# Computed Optimization of a Nanobody Against a DUF4911 Domain-Containing Protein

The target is a DUF4911 domain-containing protein from Bacilli; the sequence shown may be one domain of it.

Target sequence: MESMIIPKKETLIYFDKVDSWILSEEITDNGIILVFKKDTPKEISTLLDIIKDKLDFKIKDYSISN

Starting nanobody, the first parent sequence, numbered sequentially along the chain: QVQLQESGGGLVQPGGSLRLSCAASGSIRRFKIAGWYRQAPGKQREPVAISFTAGLGKYAEPVKGRFTISRDNAQNKVYLQMNSLKPEDTAVYYCWLEGGGRGGDSWGQGTQVTVSS

Predicted structure:
């Protein structure tokens, strides 16, 4: 596999299935901090935990909004 | 449905800088993954920089440290700041927007960047 900058499939999954549930994001030196919408299904956080270490960027932390 | 128009190309001396802009028009709700590709004479089109989130991007090795991708989601624009330009950066630069749903990827018509003394 060449080291091109083509998005990893996990990154595509993130934007296809996870991103629409994000309320806000904060970019830090150590990665992105996400806040999810209050009604985010549990399966979305489970999916994020499965893919987050395979993304083209780093997730530092996430939480569910009030 | 989405139309992309690049601007900001031109002739510049080695070591110089250019800022490319890409304006997206139409129904722009899929501005999630965007980027820049380039094609030099006699070569295949190659990715240069891809933006995944505001302020975060992935860069081809030859341009790391010299090029910066950024975006303005309110104005539906993507930018490529090109510093310390080299003759090997000479190419037609294309704005690109990942499809994100119906339809395929969107491409601009390209803007020429020429780095020569």
């Amino acid at each position: 596999m060449e080291s091109m900058i083509i998005p990893k499939k996990e990154t595509l999954i993130y934007f296809d299935k996870v991103d629409s549930w994000i309320l806000s994001e904060e970019i830090t030196d150590n990665g992105i901090i996400l806040v999810f919408k209050k009604d985010t299904p549990k399966e979305i956080s489970t999916l994020l935990d499965i893919i987050k270490d395979k993304l083209d960027f780093k997730i530092k932390d996430y939480s569910i909004s009030n | 449905q989405v139309q992309l128009q690049e601007s900001g190309g031109g002739l510049v001396q080695p070591g110089g800088s250019l800022r490319l802009s890409c304006a997206a028009s139409g129904s722009i709700r899929r501005f999630k993954i965007a980027g820049w590709y380039r094609q030099a004479p006699g070569k295949q089109r190659e990715p240069v920089a891809i933006s995944f989130t505001a302020g975060l991007g992935k860069y081809a090795e030859p341009v790391k440290g010299r090029f910066t991708i950024s975006r303005d989601n309110a104005q539906n624009k993507v930018y490529l700041q090109m510093n310390s330009l080299k003759p090997e950066d000479t190419a037609v630069y294309y704005c690109w927007l990942e499809g994100g749903g119906r339809g395929g990827d969107s491409w601009g018509q390209g803007t020429q960047v020429t780095v020569s003394s």

Every structure described here, and every verdict of stronger or weaker binding, comes from computation and not from a laboratory measurement.

## I50N + L56V

The first candidate carries I50N and L56V, both in CDR2, and its predicted binding is weaker than that of the parent sequence. Neither the parent nor the candidate yields a reliably placed complex, so no contact can be compared before and after. I50N replaces a greasy side chain with a polar amide, while L56V only shortens a hydrophobic one. Losing hydrophobic character at position 50 may contribute, but that is an inference, and the two mutations are not separated. The parent sequence is kept.

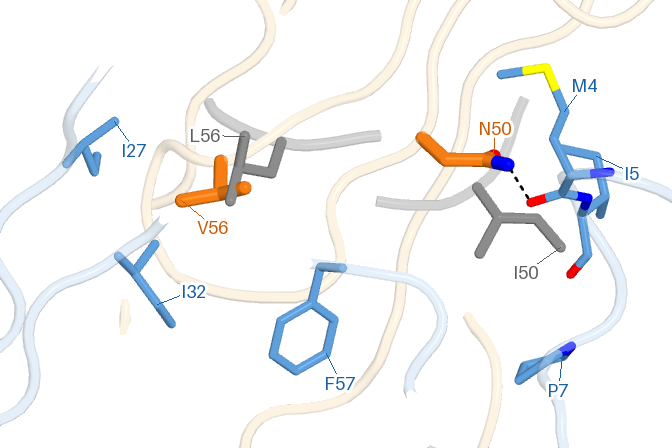
Close-up of I50N and L56V, with the old side chains in gray, the new ones in orange and target residues including M4, I5, P7, I32 and F57 in blue. In every panel, a dashed line is a polar contact in that particular model; only those that persist from model to model count as bonds in the text.

## K32R + I50K

K32R in CDR1 is combined with I50K in CDR2. Predicted binding is again weaker than the parent's. The model still gives no dependable placement on the target, so the contacts offer no explanation. Chemically, K32R is the milder change, since lysine and arginine are both positively charged. I50K is the sharper one, putting a charge where a hydrophobic side chain had been, and this may be the costlier of the two, though the pair cannot settle it. The parent sequence does not change.

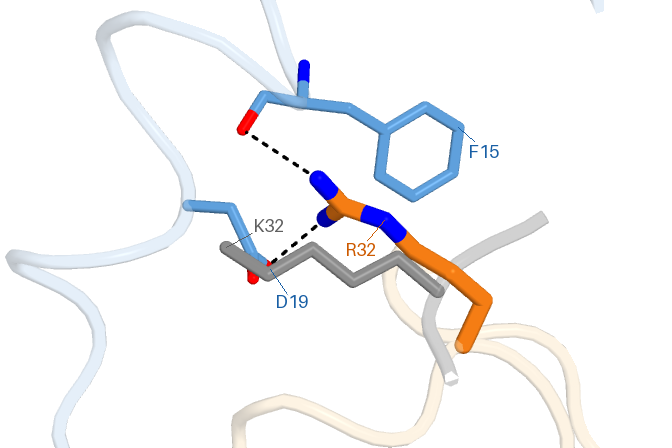
Close-up of K32R, with target residues F15 and D19.

## I33F + I50G + F52A

This candidate changes I33F in CDR1 together with I50G and F52A in CDR2. It is predicted to bind less strongly than the parent sequence. No trustworthy interface is available on either side of the comparison. The mutations pull in different directions: I33F enlarges a hydrophobic side chain, whereas I50G and F52A strip most or all of the side chain away from two others. A net loss of hydrophobic surface in CDR2 is a plausible reason, but no single mutation can be blamed. The parent sequence stays in place.

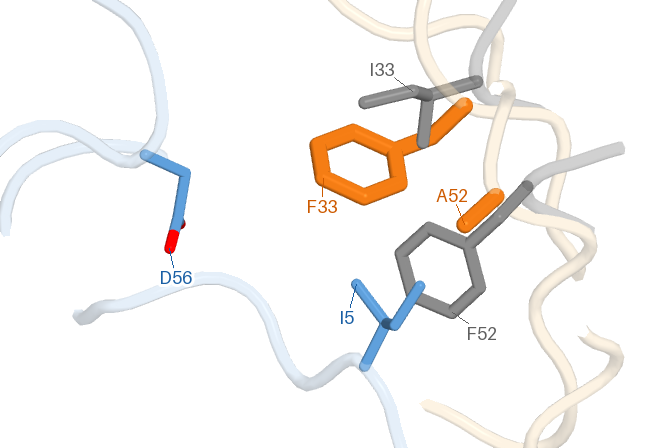
Close-up of F52A and I33F, with the old binder laid onto the new pose and target residues I5 and D56.

## I33D + A54L + K58L

I33D in CDR1 joins A54L and K58L in CDR2, and predicted binding is weaker. As before, neither model places the nanobody confidently enough to read contacts. I33D exchanges a hydrophobic side chain for a negatively charged one. A54L adds hydrophobic bulk, and K58L removes a positive charge. The new acid at position 33 could be unfavorable if that residue faces a greasy part of the target, but this remains a guess with three mutations made at once. None of them is carried forward.

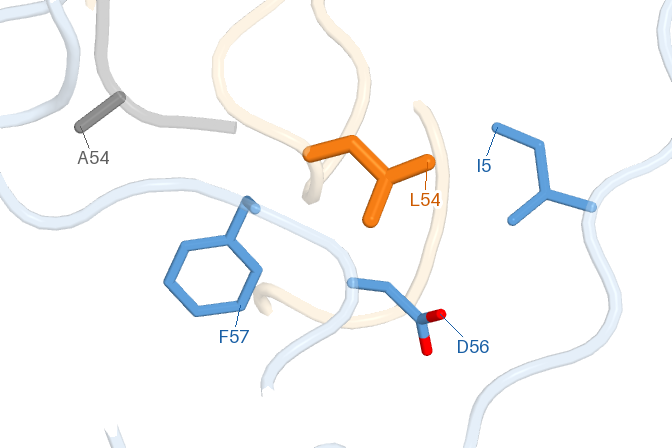
Close-up of A54L, with the old binder laid onto the new pose and target residues I5, D56 and F57.

## I33T + G55A

With I33T in CDR1 and G55A in CDR2, the candidate's predicted binding falls below that of the parent sequence. Contacts cannot be assigned with any confidence here either. Threonine is smaller and more polar than isoleucine, while alanine adds only a methyl group to glycine, at some cost in backbone freedom. Either effect could matter, and the result does not say which does. The parent sequence is retained.

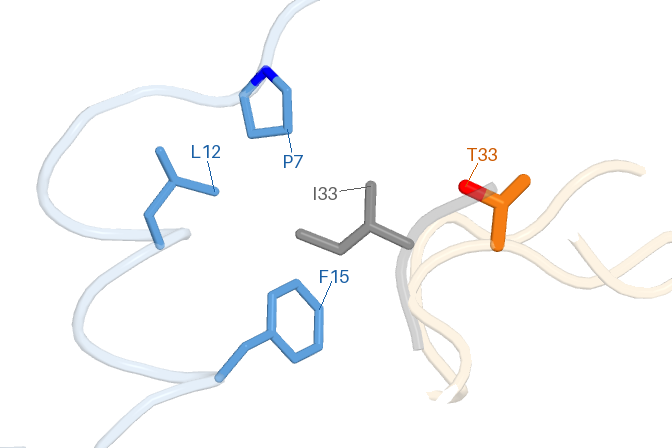
Close-up of I33T, with target residues P7, L12 and F15.

## I50F + E98Y

I50F in CDR2 is paired with E98Y in CDR3, and predicted binding is stronger. The candidate also has a well-defined interface, which its parent lacks. F50 lies against target residues I5, I6 and P7, a hydrophobic surface that suits an aromatic ring. Y98 rests on target L12 and D16 and forms a hydrogen bond to D16. Removing the negative charge of E98 may help next to an acidic target residue, though this is an inference, and the gain belongs to the pair. Both mutations enter the parent sequence.

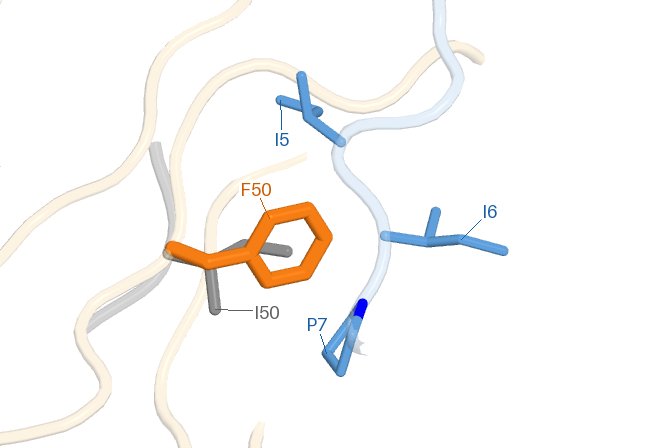
Close-up of I50F, with target residues I5, I6 and P7.

## T53L + G55Y + Y98S

T53L and G55Y in CDR2 are tested with Y98S in CDR3. The outcome is weaker predicted binding. In the parent, T53 contacts target I32, G55 has only a marginal contact with I27, and Y98 covers L12 and D16 while hydrogen bonding to D16. In the candidate the complex is no longer confidently placed, so none of these contacts can be followed. Serine is too small to replace the aromatic surface of Y98, which may be part of the problem, but the two bulkier CDR2 residues could contribute as well. The parent sequence remains as it was.

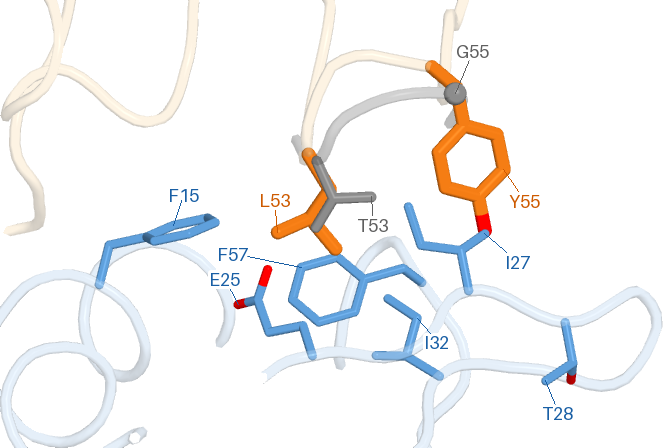
Close-up of T53L and G55Y, with target residues including F15, E25, I27, I32 and F57.

## F52Y + A54V

This candidate has two CDR2 mutations, F52Y and A54V, and its predicted binding is stronger than the parent's. F52 already touches target P7, T11, F15, D56 and F57. Y52 keeps all of these except F57 and adds a hydrogen bond to D56. A54 has only a slight contact with I27, whereas V54 reaches E25, I32 and F57. Neighboring T53 loses its contact with I32. The likely benefit is a polar partner for D56 together with more hydrophobic cover from position 54, and the two contributions are not separated. Both mutations are carried forward.

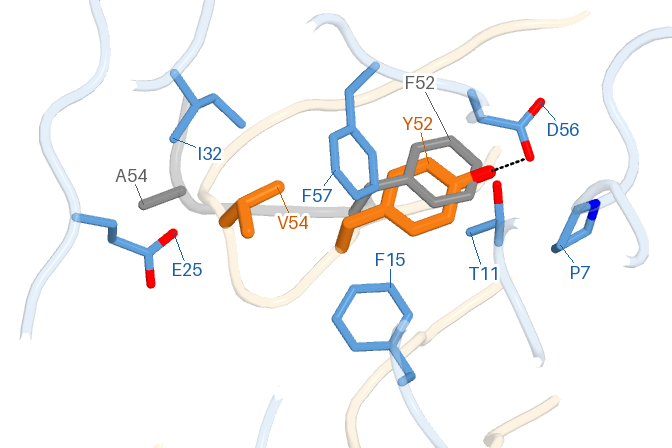
Close-up of F52Y and A54V, with target residues including P7, T11, F15, I32 and D56.

## T53V + G99K + R102G

T53V in CDR2 is combined with G99K and R102G in CDR3, and predicted binding is stronger. The contacts give a mixed picture. T53 has a slight contact with target F15 and E25, while V53 holds none consistently. K99 does not settle on the target, and neither did G99. The clearer change is in the CDR3 backbone: G102 makes a backbone hydrogen bond to D16, and neighboring G101 gains a backbone-to-backbone hydrogen bond with F15. Against this, Y52 loses contact with F15 and V54 with E25. The flexibility of glycine at 102 may favor the new bonds, but the credit stays with the trio. All three mutations join the parent sequence.

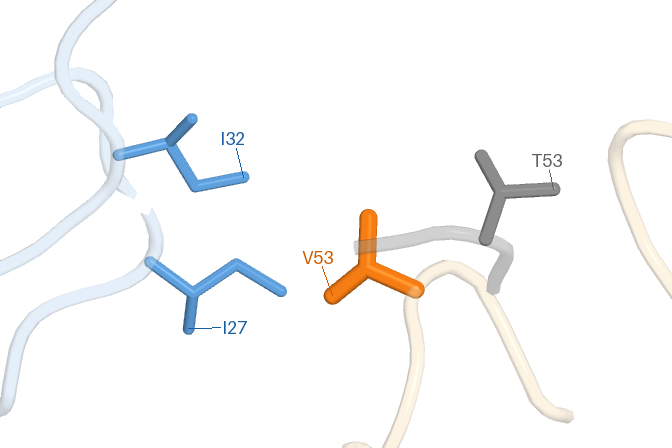
Close-up of T53V, with the old binder laid onto the new pose and target residues I27 and I32.

## F31I + F50I

F31I in CDR1 and F50I in CDR2 each replace an aromatic side chain with a smaller aliphatic one. Together they give weaker predicted binding. Position 31 has no lasting contact with the target before or after. At position 50, the parent's phenylalanine covers target I5, I6 and P7, while isoleucine keeps only I5. The reduced hydrophobic cover is a reasonable explanation, although F31I may also act indirectly. The parent sequence is unchanged.

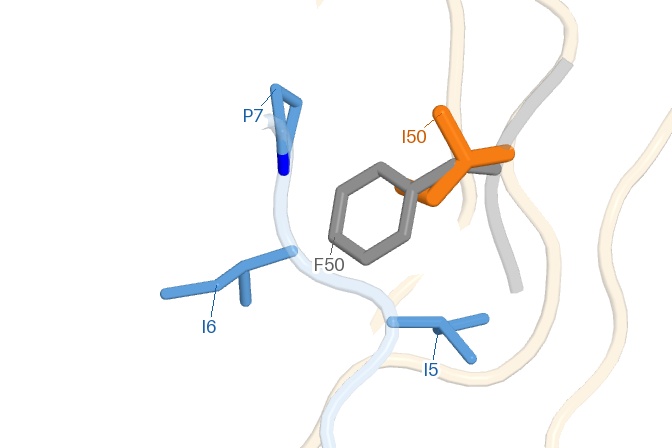
Close-up of F50I, with target residues I5, I6 and P7.

## R29S + F50I

Here R29S in CDR1 accompanies F50I in CDR2, and predicted binding is essentially unchanged. Neither R29 nor S29 has a lasting contact with the target. I50 touches target I5 and P7 but not I6, which F50 also covers. The lost contact therefore has no visible cost in this combination. Whether R29S offsets a small penalty or the contact simply matters little cannot be told from the pair. With no gain to carry forward, the parent sequence stands.

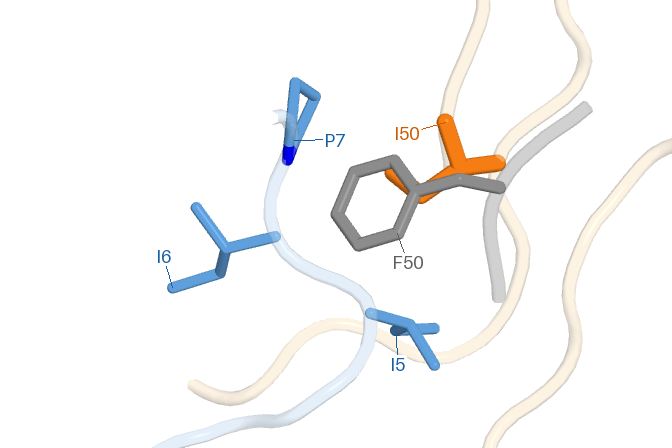
Close-up of F50I, made together with R29S, with target residues I5, I6 and P7.

## R30G + D105E

R30G in CDR1 and D105E in CDR3 produce a candidate with stronger predicted binding. Neither position touches the target steadily, with the old residue or the new one. The one recorded change is elsewhere: Y52 regains contact with target F15. R30G removes a positive charge and a long side chain, while D105E keeps the negative charge and lengthens the side chain slightly. Any effect is presumably indirect, and the contacts do not show how it arises or which mutation matters. Both are adopted into the parent sequence.

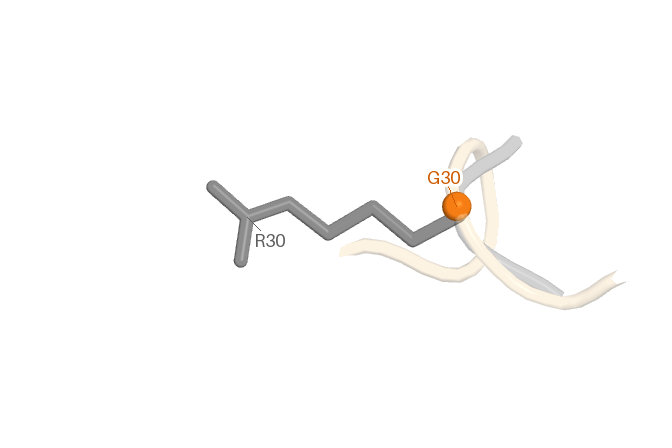
Close-up of R30G, where no target residue is close enough to be drawn.

## F50I

F50I in CDR2 is made alone, and predicted binding is weaker. The parent's F50 covers target I5, I6 and P7; I50 keeps I5 and P7 and loses I6. Nearby, L56 loses its contact with F57, while K58 gains a hydrogen bond to the backbone of D56. The new bond evidently does not compensate in the prediction. The smaller, non-aromatic side chain probably covers this hydrophobic patch less fully, although the same swap alongside R29S left predicted binding level. The parent sequence keeps F50.

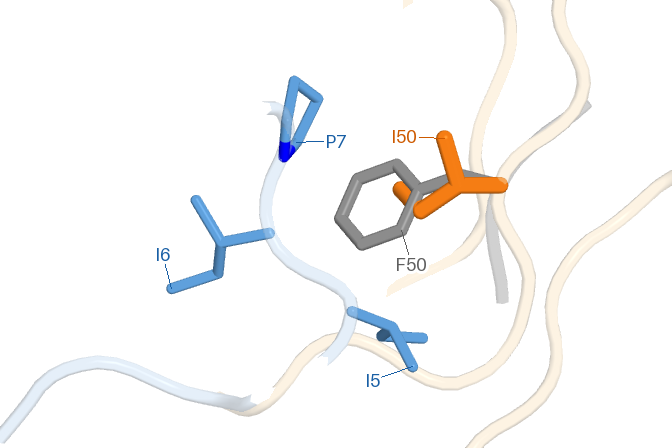
Close-up of F50I as a single mutation, with target residues I5, I6 and P7.

## Y98F + G101L

Both mutations are in CDR3: Y98F removes a hydroxyl group, and G101L adds a hydrophobic side chain. Predicted binding is weaker. F98 still lies on target L12 and D16 but no longer has the hydrogen bond to D16. L101 preserves the backbone hydrogen bonds of G101 to F15 and D16 and gains contact with S20. Y52, meanwhile, loses F15. The missing hydrogen bond is a likely factor, since phenylalanine cannot replace the tyrosine hydroxyl, but G101L is not excluded. The parent sequence retains Y98 and G101.

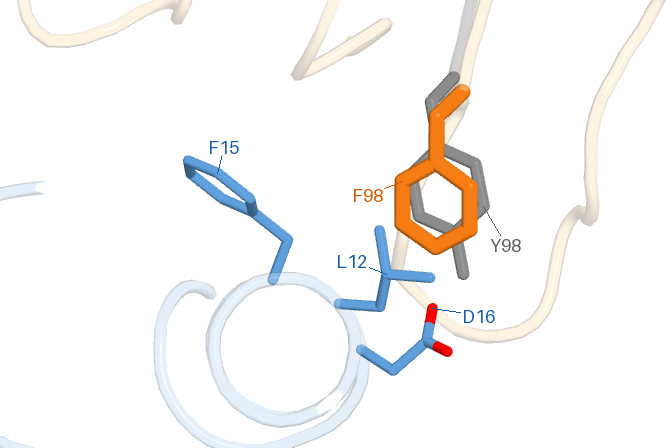
Close-up of Y98F, with target residues L12, F15 and D16.

## A34M

A34M, a single mutation in CDR1, makes predicted binding weaker. Neither alanine nor methionine at position 34 has a steady contact with the target, and no other contact is recorded as changing. The interface therefore does not explain the loss. Methionine is considerably larger than alanine, so it may disturb packing within the nanobody itself, but this is only an inference. A34 remains in the parent sequence.

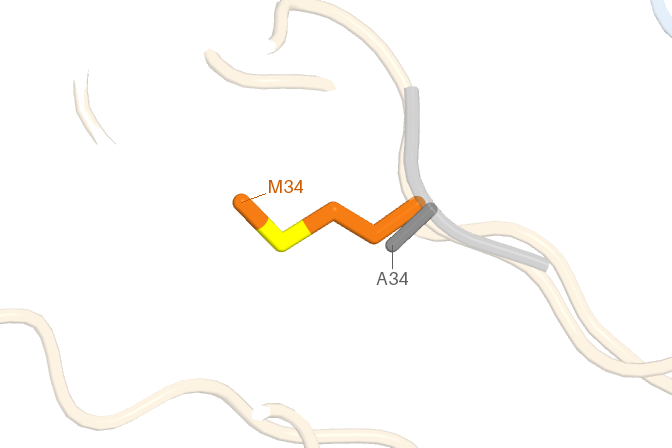
Close-up of A34M, where no target residue is close enough to be drawn.

## G57I

G57I, a single mutation in CDR2, gives stronger predicted binding. Position 57 does not itself hold on to the target, either as glycine or as isoleucine. Around it, K58 gains contact with target I5, while Y52 loses F15 and L56 loses F57. That balance does not account for the improvement. Replacing flexible glycine may steady the loop, which would be an indirect benefit, though the contacts cannot confirm it. Because the mutation is made alone, the predicted gain can be assigned to it, and I57 enters the parent sequence.

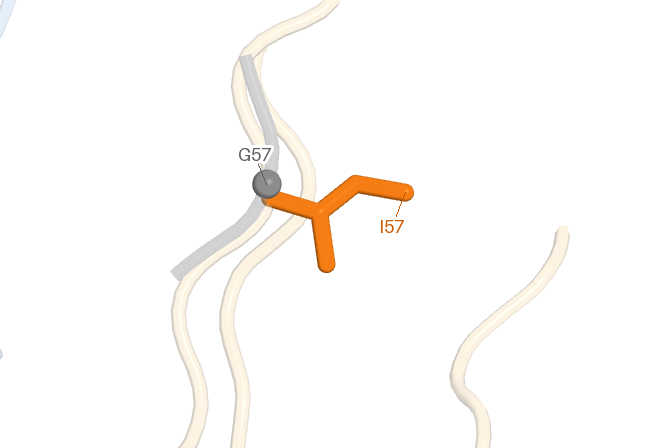
Close-up of G57I, where no target residue is close enough to be drawn.

## V54M

V54M in CDR2 leaves predicted binding about level with the parent's. V54 contacts target I32 and F57, and M54 keeps both while adding F15. The extra contact brings no visible advantage. Both side chains are hydrophobic, which probably explains why the exchange is tolerated. The parent sequence keeps valine.

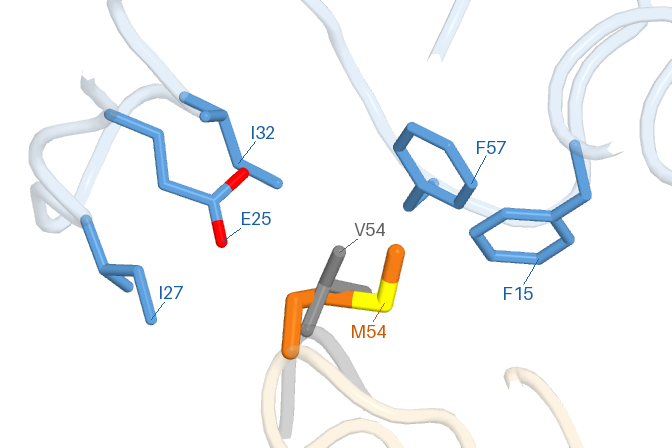
Close-up of V54M, with target residues including F15, E25, I32 and F57.

## F50I + V54I

Two CDR2 mutations, F50I and V54I, are made together, with no clear change in predicted binding. I50 retains target I5 and P7 but loses I6. I54 maintains the contacts of V54 with I32 and F57. K58 gives up its contact with D56. Since all the exchanged side chains are hydrophobic, the site may simply accommodate them, but a small loss at one position could also be masked by a small gain at the other. Neither mutation is taken up.

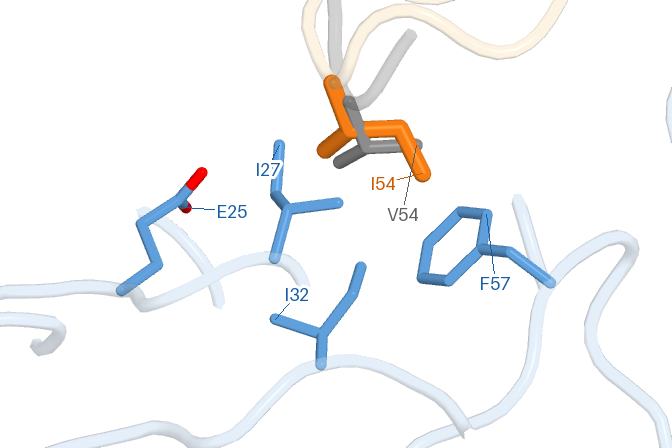
Close-up of V54I, with target residues E25, I27, I32 and F57.

## K58N

K58N in CDR2 exchanges a positively charged side chain for a shorter, neutral one. Predicted binding is about the same. In the parent, K58 touches target I5 and D56 and forms a salt bridge with D56; N58 keeps only a marginal contact with I5. Losing a salt bridge without a visible penalty suggests that this one adds little to the prediction, perhaps because Y52 also engages D56. The parent sequence is left with K58.

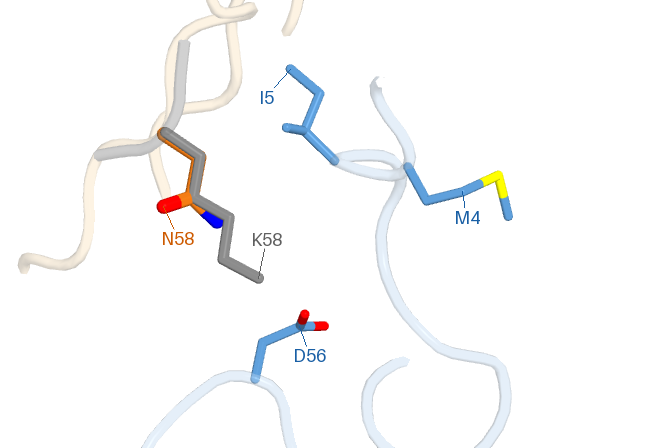
Close-up of K58N, with target residues M4, I5 and D56.

## The Best Design and What This Target Wants

The best design overall is the parent sequence as it stands after G57I, and its predicted binding is far stronger than that of the starting nanobody.

Best design: QVQLQESGGGLVQPGGSLRLSCAASGSIRGFKIAGWYRQAPGKQREPVAFSYVVGLIKYAEPVKGRFTISRDNAQNKVYLQMNSLKPEDTAVYYCWLYKGGGGGESWGQGTQVTVSS

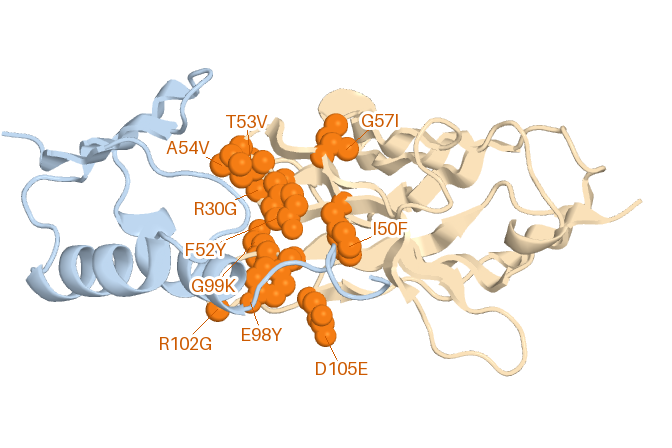
The whole complex, with the target in pale blue, the binder in pale orange and the side chains that differ from the start shown as orange spheres.

The predictions favor a binder that covers the target's hydrophobic surface and meets its nearby acids with hydrogen-bonding or positively charged groups. In CDR2, position 50 sits against target I5, I6 and P7 and calls for a hydrophobic side chain. Phenylalanine is the safest choice: isoleucine is weaker in some combinations and level in others, but never stronger. Asparagine, lysine and glycine appear only in weaker candidates, always alongside other mutations.

Position 52 favors an aromatic residue. Tyrosine lies on P7 and T11 and hydrogen bonds to D56, although its advantage over phenylalanine was seen only together with A54V. Position 54 suits a medium-sized hydrophobic side chain near I32 and F57, where valine, methionine and probably isoleucine perform alike.

In CDR3, tyrosine at 98 is favored for its contact with L12 and its hydrogen bond to D16. Glutamate, serine and phenylalanine all accompany weaker predictions, but never as isolated changes. Glycines at 101 and 102 provide backbone hydrogen bonds to F15 and D16, so keeping them is sensible, if not separately proven.

In CDR1, I33 rests on P7 and F15, and each candidate that replaces it is weaker, again with other mutations present. K32 contacts F15 and pairs its charge with D19; its only replacement, arginine, came with I50K and leaves the question open. K58 forms a salt bridge with D56, yet asparagine does as well there, so that charge appears optional.

What to avoid, then, is polar or stripped-down side chains at position 50 and the loss of tyrosine at 98. Positions away from the target deserve care too: A34M alone weakens predicted binding and G57I alone strengthens it, and neither residue touches the target. A contact list is a useful guide to this interface, but not a complete one.